# Swapping side chains on a minibinder for a UPF0235 protein

The starting design is a helical minibinder of 77 residues that lays its second helix against strands of its target, the UPF0235 protein COA52_14510 from Alphaproteobacteria. Nothing here has been tested at the bench: the structures and all effects on binding are a model's predictions.

Target sequence: MAADDHSDLRLFIGDSRAFNLRVTPNASANKIKLDNGSGRVSTPNSPGDSSGKPDDEKILRIYVTCAPEDGKANKAVIKLLAKALGVPKSGLQVIRGHKSRTKTIAFL

Starting design: PPPEGPAEAVAFLRGVIDTLRTEIRENAAQKRLYVRKLENVRFLVEFFREEFRRYPEAREFEPLLRMVNDLLVIANQ

Here is the predicted structure of the unmutated complex.
């Protein structure tokens, strides 16, 4: 298989030096998925949309097959992201949420 | 492995900064290629300084920040 096209992932990250993600361990396969977070849709033409919630905000979800132990999940997440982004594993670091399913990843 | 506490974060960042300093010195003709990496490391020093602000080790991020800023001056010359 040719390299996966992760253009949506790169767009999600943009020029950010760090980004948030949600981890699901014990998954059937390793995968990266960019989902709509709330499922709520605001119309951009509606003046004063009252909720204050971001429109169509996406959530980066990472699925890993390994058990949920923090060290194993963190390593699996970094390995999968490094492959998808075409950077070495040493170019990525978990900087928050080491024991949480919600994690922050930074570039080095 | 990811740093889990303030001492580990200081040690990790000090190591990264020392490696970058050596690489910049060894690759002086191409030092501008390190600006993005140094900016990322500066972000991390600032992030961990705030994250661990309640720990006494947080004072150790200040000299790291000075080192990174000095390297950014060099890399941008």
């Amino acid at each position: 298989m040719a390299a996966d096209d992760h253009s949506d992932l790169r767009l999600f990250i943009g020029d950010s030096r760090a980004f948030n993600l949600r981890v699901t361990p014990n998954a059937s396969a390793n995968k990266i998925k960019l989902d709509n977070g709330s499922g709520r849709v605001s119309t951009p033409n509606s003046p004063g949309d009252s909720s204050g919630k971001p429109d169509d905000e996406k959530i980066l979800r990472i699925y890993v097959t390994c058990a949920p132990e923090d060290g194993k999940a963190n390593k699996a997440v970094i390995k999968l992201l490094a492959k998808a982004l075409g950077v070495p594993k040493s170019g990525l670091q978990v900087i928050r949420g080491h024991k949480s399913r919600t994690k922050t990843i930074a570039f080095l | 492995p990811p740093p889990e506490g303030p001492a580990e974060a200081v040690a990790f960042l000090r190591g990264v900064i020392d490696t970058l300093r050596t690489e910049i010195r060894e690759n002086a003709a191409q030092k501008r290629l390190y600006v993005r990496k140094l900016e990322n490391v500066r972000f991390l020093v600032e992030f961990f300084r705030e994250e661990f602000r309640r720990y006494p080790e947080a004072r150790e991020f200040e000299p790291l920040l000075r080192m990174v800023n000095d390297l950014l001056v060099i890399a941008n010359q």

In the middle of helix 2, the binder's L44, F47 and F48 gather around target I95, with L44 also reaching target L108 and F47 target R96. Binder N40 rests against target F107 and L108, and binder F43 against target R17 and A18.

Charges flank this patch. Binder E51 forms a salt bridge with target R96, and binder E39 with target R17, which also has the binder's positive R36 nearby. From helix 1, F12 touches target Q93 and L108, while the binder's N-terminal loop lies along target Q93, V94 and H98.

Each mutant is built on the best design so far, called the parent, and compared with it.

## E4R and E39V

With E4R and E39V, predicted binding is weaker. V39 still touches target R17, but an uncharged valine cannot keep the glutamate's salt bridge. In the binder's loop, R4 gives up the contact E4 has with target H98, and P3 loses its backbone hydrogen bond to that histidine. Binder F12 also comes away from target Q93. Either swap could be responsible, and neither is kept.

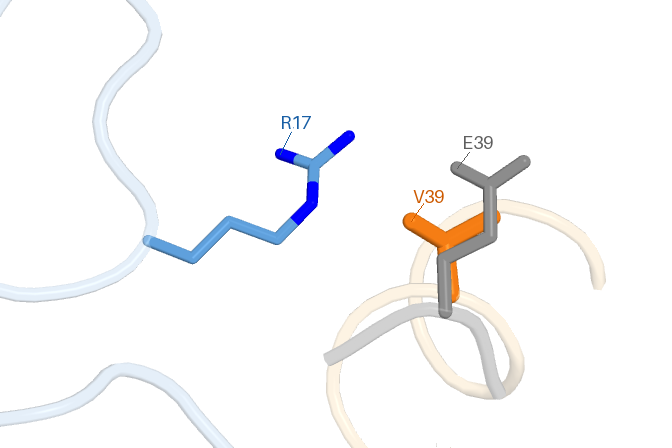
E39V beside target R17, with the old side chain in gray, the new one in orange and the target in blue. The close-ups each come from a single predicted structure, whose polar contacts are dashed; a bond that most other predictions lack is treated as absent in the text.

## L44Y and F47Y

Combining L44Y and F47Y makes the design far less likely to bind, by the model. Both parent residues cover target I95, and the mutant has no reliable placement from which to read new contacts. Tyrosine is much bulkier than leucine and adds a polar hydroxyl at both sites, so crowding or a buried polar group is a plausible cause. The parent stays.

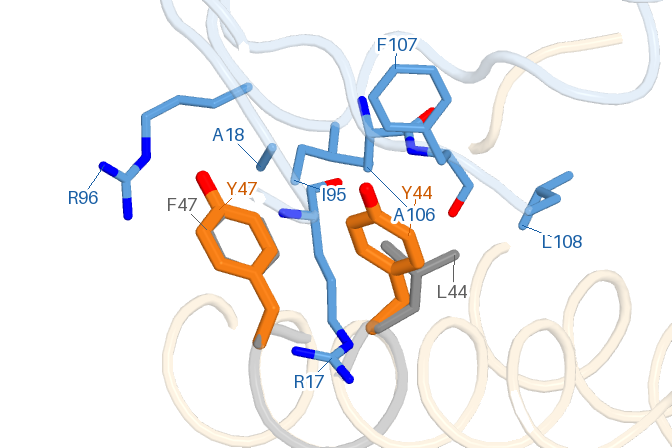
L44Y and F47Y laid onto the parent's pose, near target I95, R96 and L108.

## F47V and F48A

Predicted affinity falls sharply with F47V and F48A. In the parent, both rings lie against target I95, and F47 meets target R96 too. The model cannot dock the mutant with confidence. Valine and alanine are still nonpolar, but together they probably leave too little surface to enclose the isoleucine.

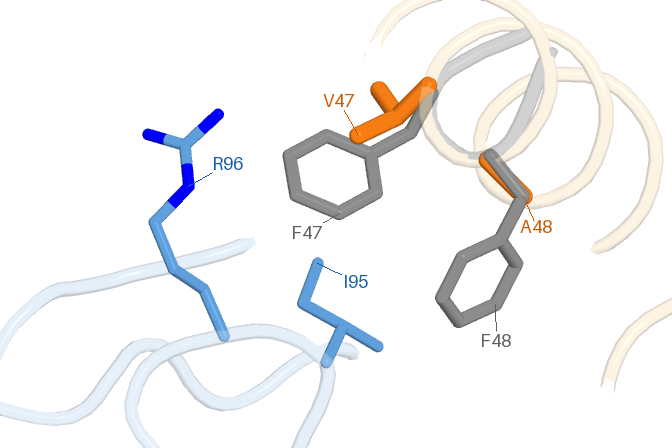
F47V and F48A overlaid on the parent's pose, with target I95 and R96.

## F47V and F48G

Pairing F47V with F48G gives much weaker predicted binding. The same rings disappear from around target I95, and again no dependable complex emerges. Glycine has no side chain to pack and tends to destabilize helices, which may add to the loss. The starting design remains the parent.

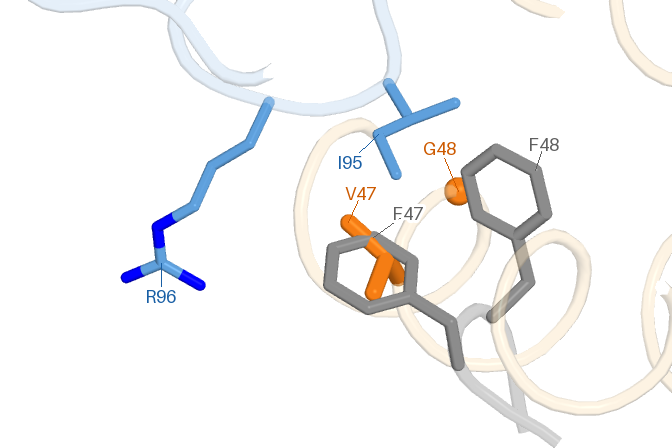
F47V and F48G next to target I95 and R96.

## L44V and R66A

With L44V and R66A, predicted affinity rises. Where leucine presses on target I95 and L108, the shorter V44 only grazes them, along with target A106 and F107. Position 66, on helix 3, has no lasting contact before or after. Binder R36 is no longer close to target R17, which may ease repulsion, and a smaller residue at 44 may let the helix settle differently. The contacts give no firm explanation, and both swaps carry forward.

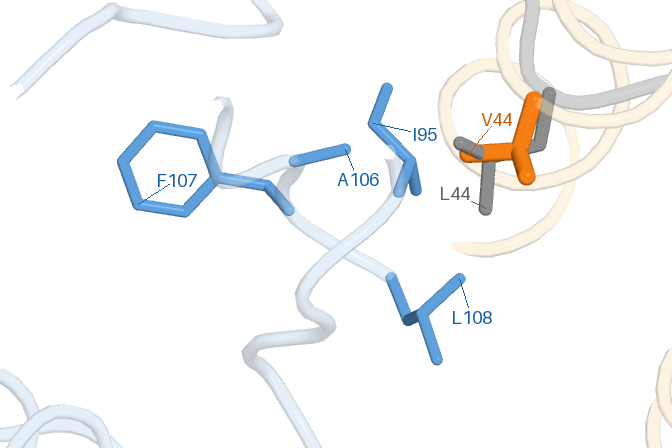
L44V among target I95, A106, F107 and L108.

## E39K and F47M

The E39K and F47M mutant is much less likely to bind, by the model, and is set aside. Its position on the target is uncertain, so the clues come from the parent. Lysine puts a positive charge where E39 pairs with target R17, and methionine replaces the flat ring on target I95 and R96 with a flexible chain. Repulsion and looser packing could both contribute.

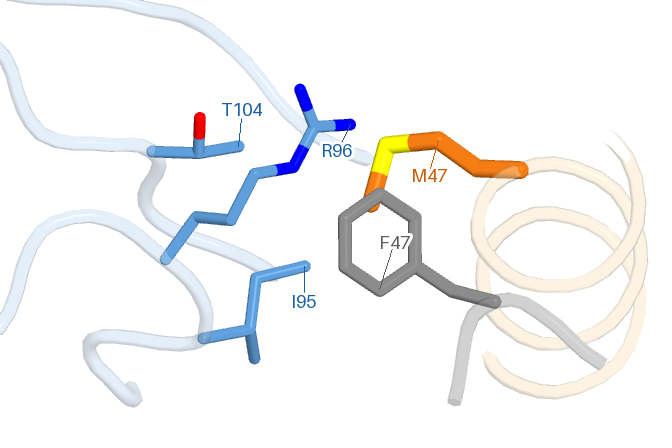
F47M with target I95, R96 and T104.

## V16M and E62R

V16M and E62R together weaken predicted binding. On helix 1, M16 reaches target L108, which the valine does not, and binder P2 gains contact with target V94. Position 62, on helix 3, stays off the interface with either charge. These contacts do not explain the decline, though they show that touching more of the target need not help. Both swaps are dropped.

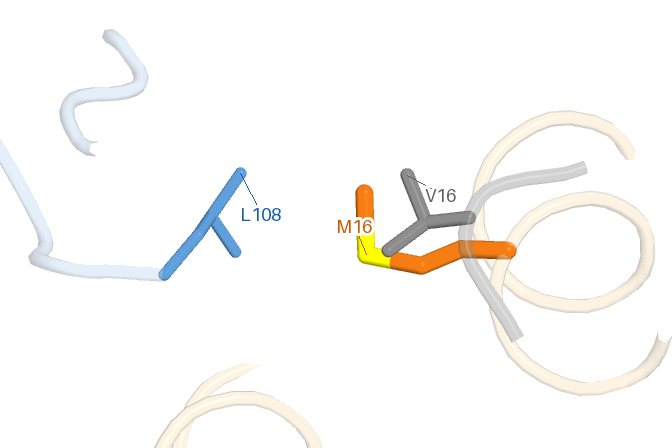
V16M beside target L108.

## N40Y and E51Y

Introducing N40Y and E51Y brings a steep fall in predicted affinity. In this parent, N40 hydrogen-bonds to target R17 while nestling against target F107 and L108, and E51 pairs with target R96. The model finds no convincing arrangement for the mutant. A tyrosine may be too large for the asparagine's niche, and at 51 it removes the negative charge.

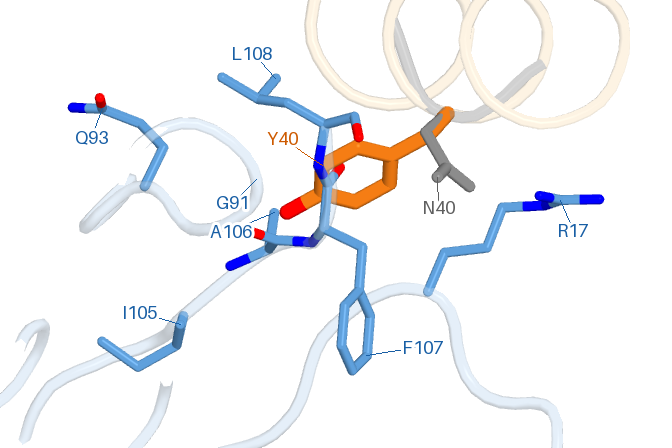
N40Y laid onto the parent's pose, with target residues including R17, F107 and L108.

## F48W and E51D

Predicted binding is stronger with F48W and E51D. W48 keeps the packing against target I95 and adds a hydrogen bond to that residue's backbone. Tryptophan can do both because its ring carries an NH donor that phenylalanine lacks. The shorter D51 preserves the salt bridge with target R96.

Elsewhere, binder V44 now sits firmly on target I95 and binder P2 touches target V94, although binder R36 is back near target R17. The new hydrogen bond is an appealing explanation, but the swaps arrive together, and both pass into the new parent.

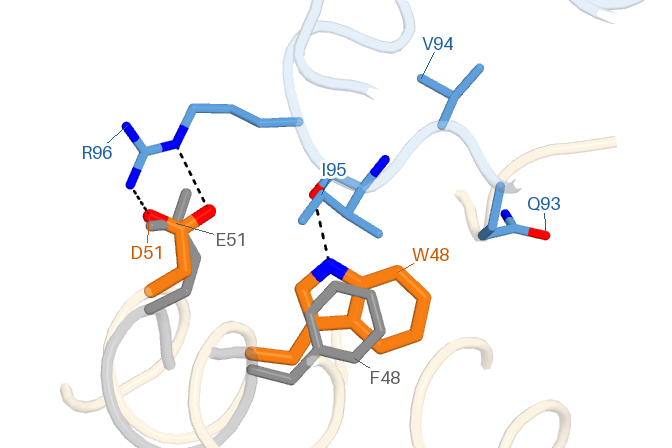
F48W and E51D alongside target Q93, V94, I95 and R96.

## A28R and D51E

A28R with D51E leaves predicted binding about the same. Position 28 lies in a binder loop and makes no steady contact as either residue. E51 bridges to target R96 just as D51 does, suggesting that charge matters more than length in this setting. Binder R36 moves away from target R17 without a net benefit, and the parent is retained.

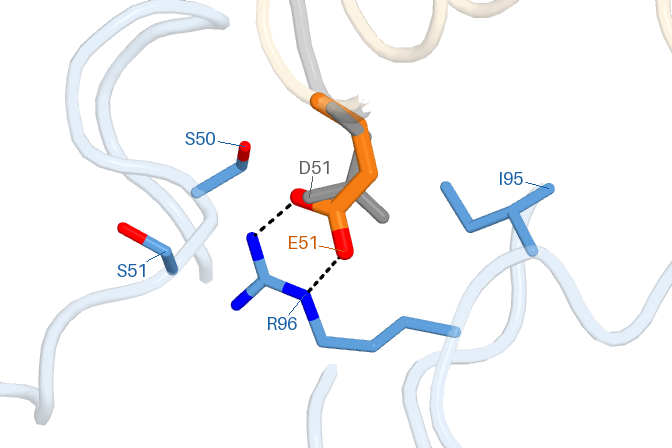
D51E with target S50, S51, I95 and R96.

## A9D and R36E

A9D and R36E make the design more likely to bind, by the model. The parent's R36 holds a positive charge near target R17, and glutamate turns that repulsion into a salt bridge, joining binder E39 at the same arginine. D9, on helix 1, is off the interface like the alanine before it, and binder P2 lets go of target V94 and H98. The charge reversal is the likelier cause, though it is not tested alone. This mutant becomes the parent.

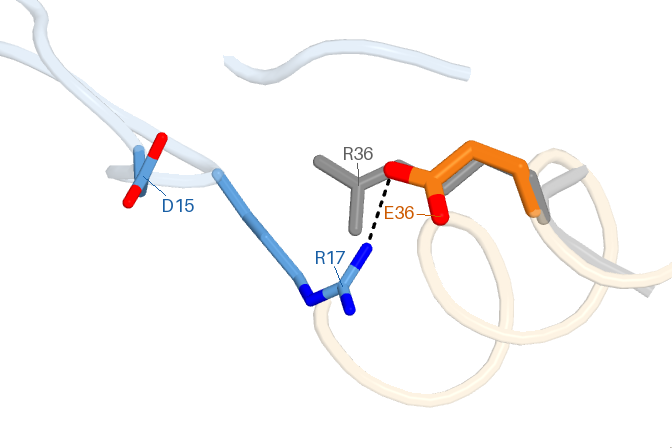
R36E near target D15 and R17.

## K31P and F47V

Predicted affinity is essentially unchanged by K31P and F47V. Position 31, early in helix 2, does not engage the target in either form. V47 only brushes target I95 and R96, where phenylalanine makes full contact, and binder E36 loses its salt bridge to target R17. The contacts do not reveal why these losses are tolerated. Neither swap is adopted.

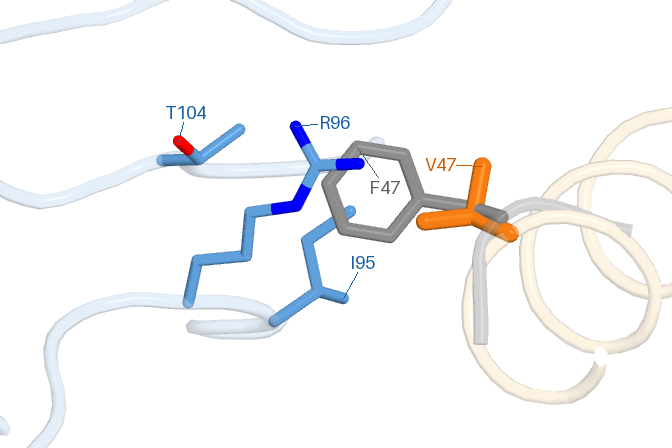
F47V beside target I95, R96 and T104.

## N40H and F43A

With N40H and F43A, predicted binding is far weaker. The parent's N40 hydrogen-bonds to target R17, while F43, a helical turn away, covers target R17 and A18. No trustworthy pose comes back for the mutant. Alanine removes the covering ring, and histidine may not reproduce the geometry of the asparagine's bond.

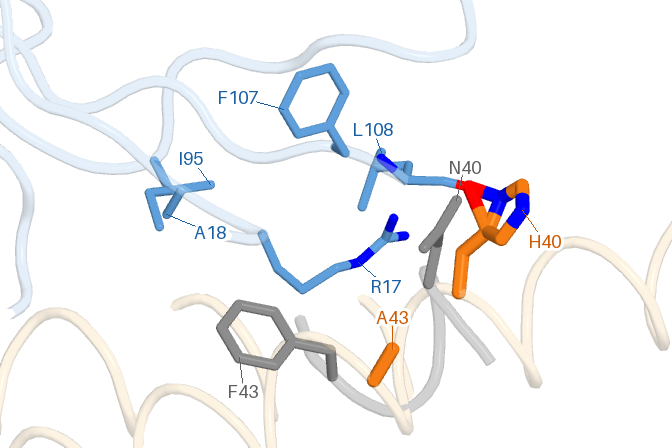
N40H and F43A with target R17, A18, I95, F107 and L108.

## N40Q and F43L

N40Q and F43L cause a large drop in predicted affinity. Glutamine keeps the amide and leucine stays hydrophobic, yet the model cannot settle on a placement. The fit around target R17, A18 and F107 may depend on shape as well as chemical class: an extra methylene would shift the amide, and leucine has no flat face to offer the arginine.

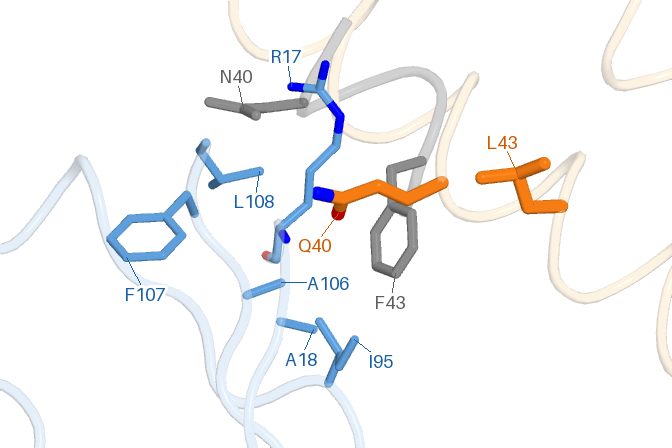
N40Q and F43L overlaid on the parent's pose, near target R17, A18, F107 and L108.

## E39R and N40T

Carrying E39R and N40T, the binder is far less likely to bind, by the model. R39 still lies against target R17, but like charges now meet in place of a salt bridge. T40 keeps a hydrogen bond to that arginine and contact with target L108, while losing target F107.

Binder K37 gains a hydrogen bond to the backbone of target L108, and binder F47 picks up target P44, without making up the difference. Repulsion is a likely contributor, alongside the thinner packing at 40.

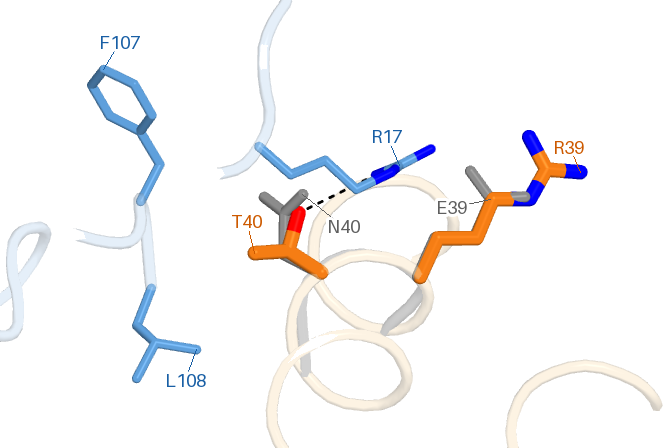
N40T and E39R with target R17, F107 and L108, the parent laid onto the mutant's pose.

## E39D and F47L

Predicted binding weakens greatly with E39D and F47L, and the mutant's contacts cannot be assigned with confidence. Aspartate keeps the charge that pairs with target R17 but has less reach, and leucine offers target I95 and R96 less surface than the ring. Since valine at 47 is tolerated alongside K31P, the shorter acid may well share the blame.

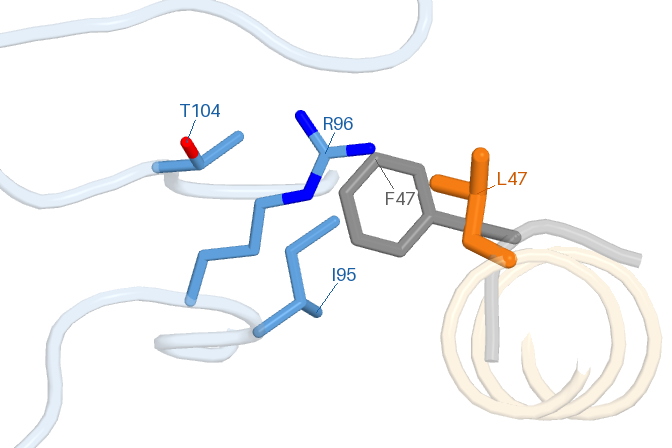
F47L next to target I95, R96 and T104.

## F43S and F47W

F43S combined with F47W sends predicted affinity far down. Serine takes away the ring that lies over target R17 and A18, while tryptophan has to fit a larger one beside target I95 and R96. With no reliable structure for the mutant, lost packing cannot be told apart from crowding.

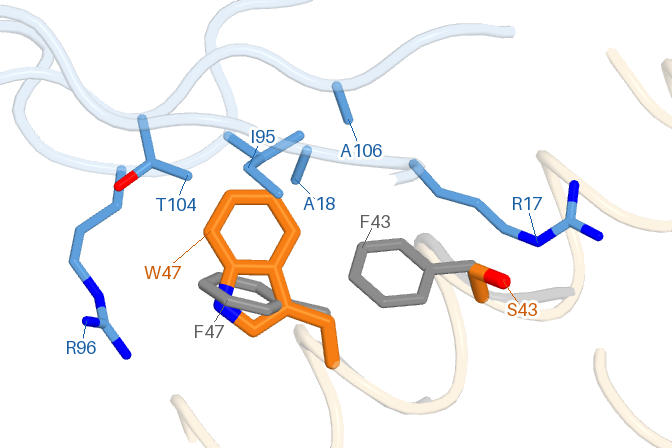
F47W and F43S laid onto the parent's pose, near target R17, A18, I95 and R96.

## F12T and F43W

For F12T and F43W, predicted binding is much weaker, and the docking is uncertain. Threonine is probably too short to span target Q93 and L108 as F12 does, and it may also alter how helix 1 packs within the binder. W43 remains aromatic but could be too bulky for the site at target R17 and A18.

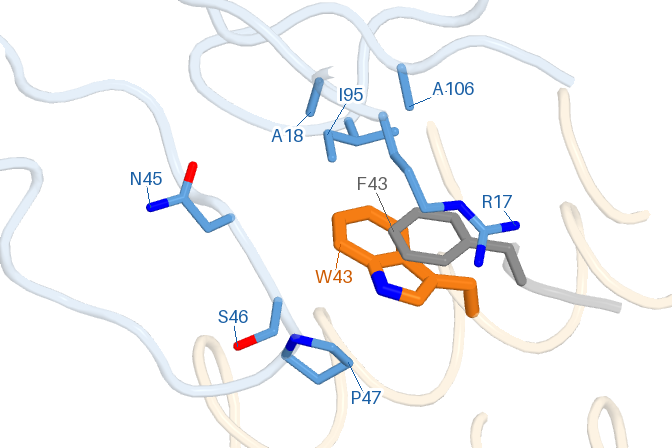
F43W among target residues including R17, A18 and I95.

## F47V and D51E

Together, F47V and D51E make the design much less likely to bind, by the model. V47 makes only glancing contact with target I95 and R96, E51 keeps the salt bridge to that arginine, and binder E36 loses its pairing with target R17.

Each swap has appeared in a mutant that matched its parent, with much the same contacts, so the contacts do not explain this result. Both positions meet target R96, and one possibility is that changing them together unsettles it. The parent stands.

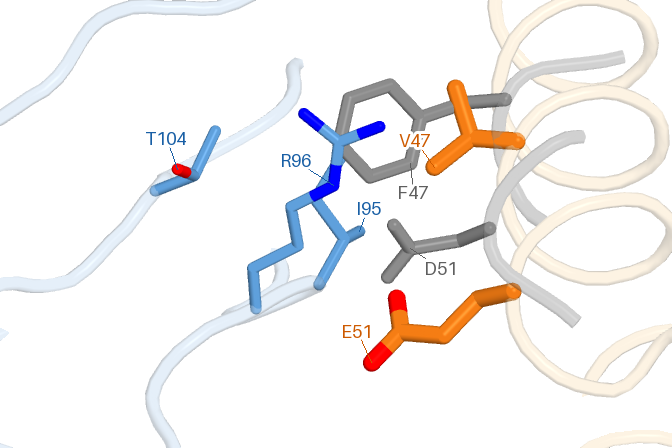
F47V and D51E with target I95, R96 and T104.

## The final design: A9D, R36E, L44V, F48W, E51D and R66A

The best design combines L44V and R66A, F48W and E51D, and A9D and R36E. Its predicted binding is far stronger than the starting design's, and the model is confident in its interface.

Final sequence: PPPEGPAEDVAFLRGVIDTLRTEIRENAAQKRLYVEKLENVRFVVEFWREDFRRYPEAREFEPLLAMVNDLLVIANQ

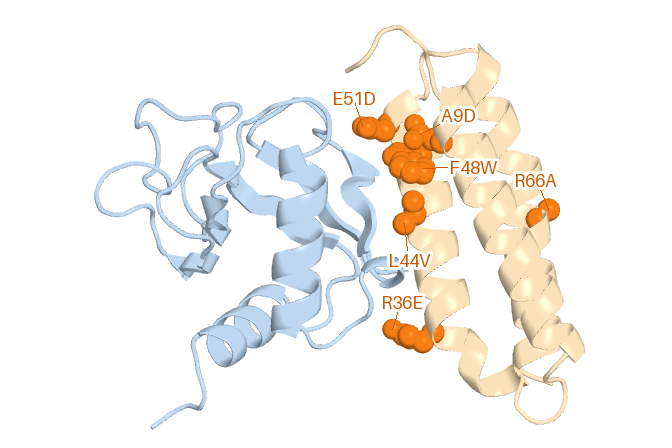
The final complex, with the target in pale blue, the binder in pale orange and the side chains that differ from the start as orange spheres.

## What this target wants from a binder

The predictions favor a helix with a nonpolar center over target I95 and acids at either end. On the target R17 side, that means glutamates at binder positions 36 and 39. On the target R96 side, it means an acid at 51: aspartate, or glutamate as long as F47 is in place.

In the center, the favored binder has a compact valine at 44, phenylalanine at 47, and tryptophan at 48, which both packs against target I95 and bonds to its backbone. Binder F43 covers target R17 and A18, and binder F12 covers target Q93 and L108. Asparagine at 40 supplies a small polar group that bonds to target R17 while fitting against target F107 and L108.

Because the swaps come in pairs, preferences at single positions are inferences. Still, every mutant that alters binder E39, N40 or F43 has weaker predicted binding, even when the swaps are conservative. The predictions also argue against positive charges facing target R17, tyrosines at both 44 and 47, and stripping the rings from 47 and 48 together. A smaller residue at 47 is tolerated in only one setting, so phenylalanine is the safer choice there.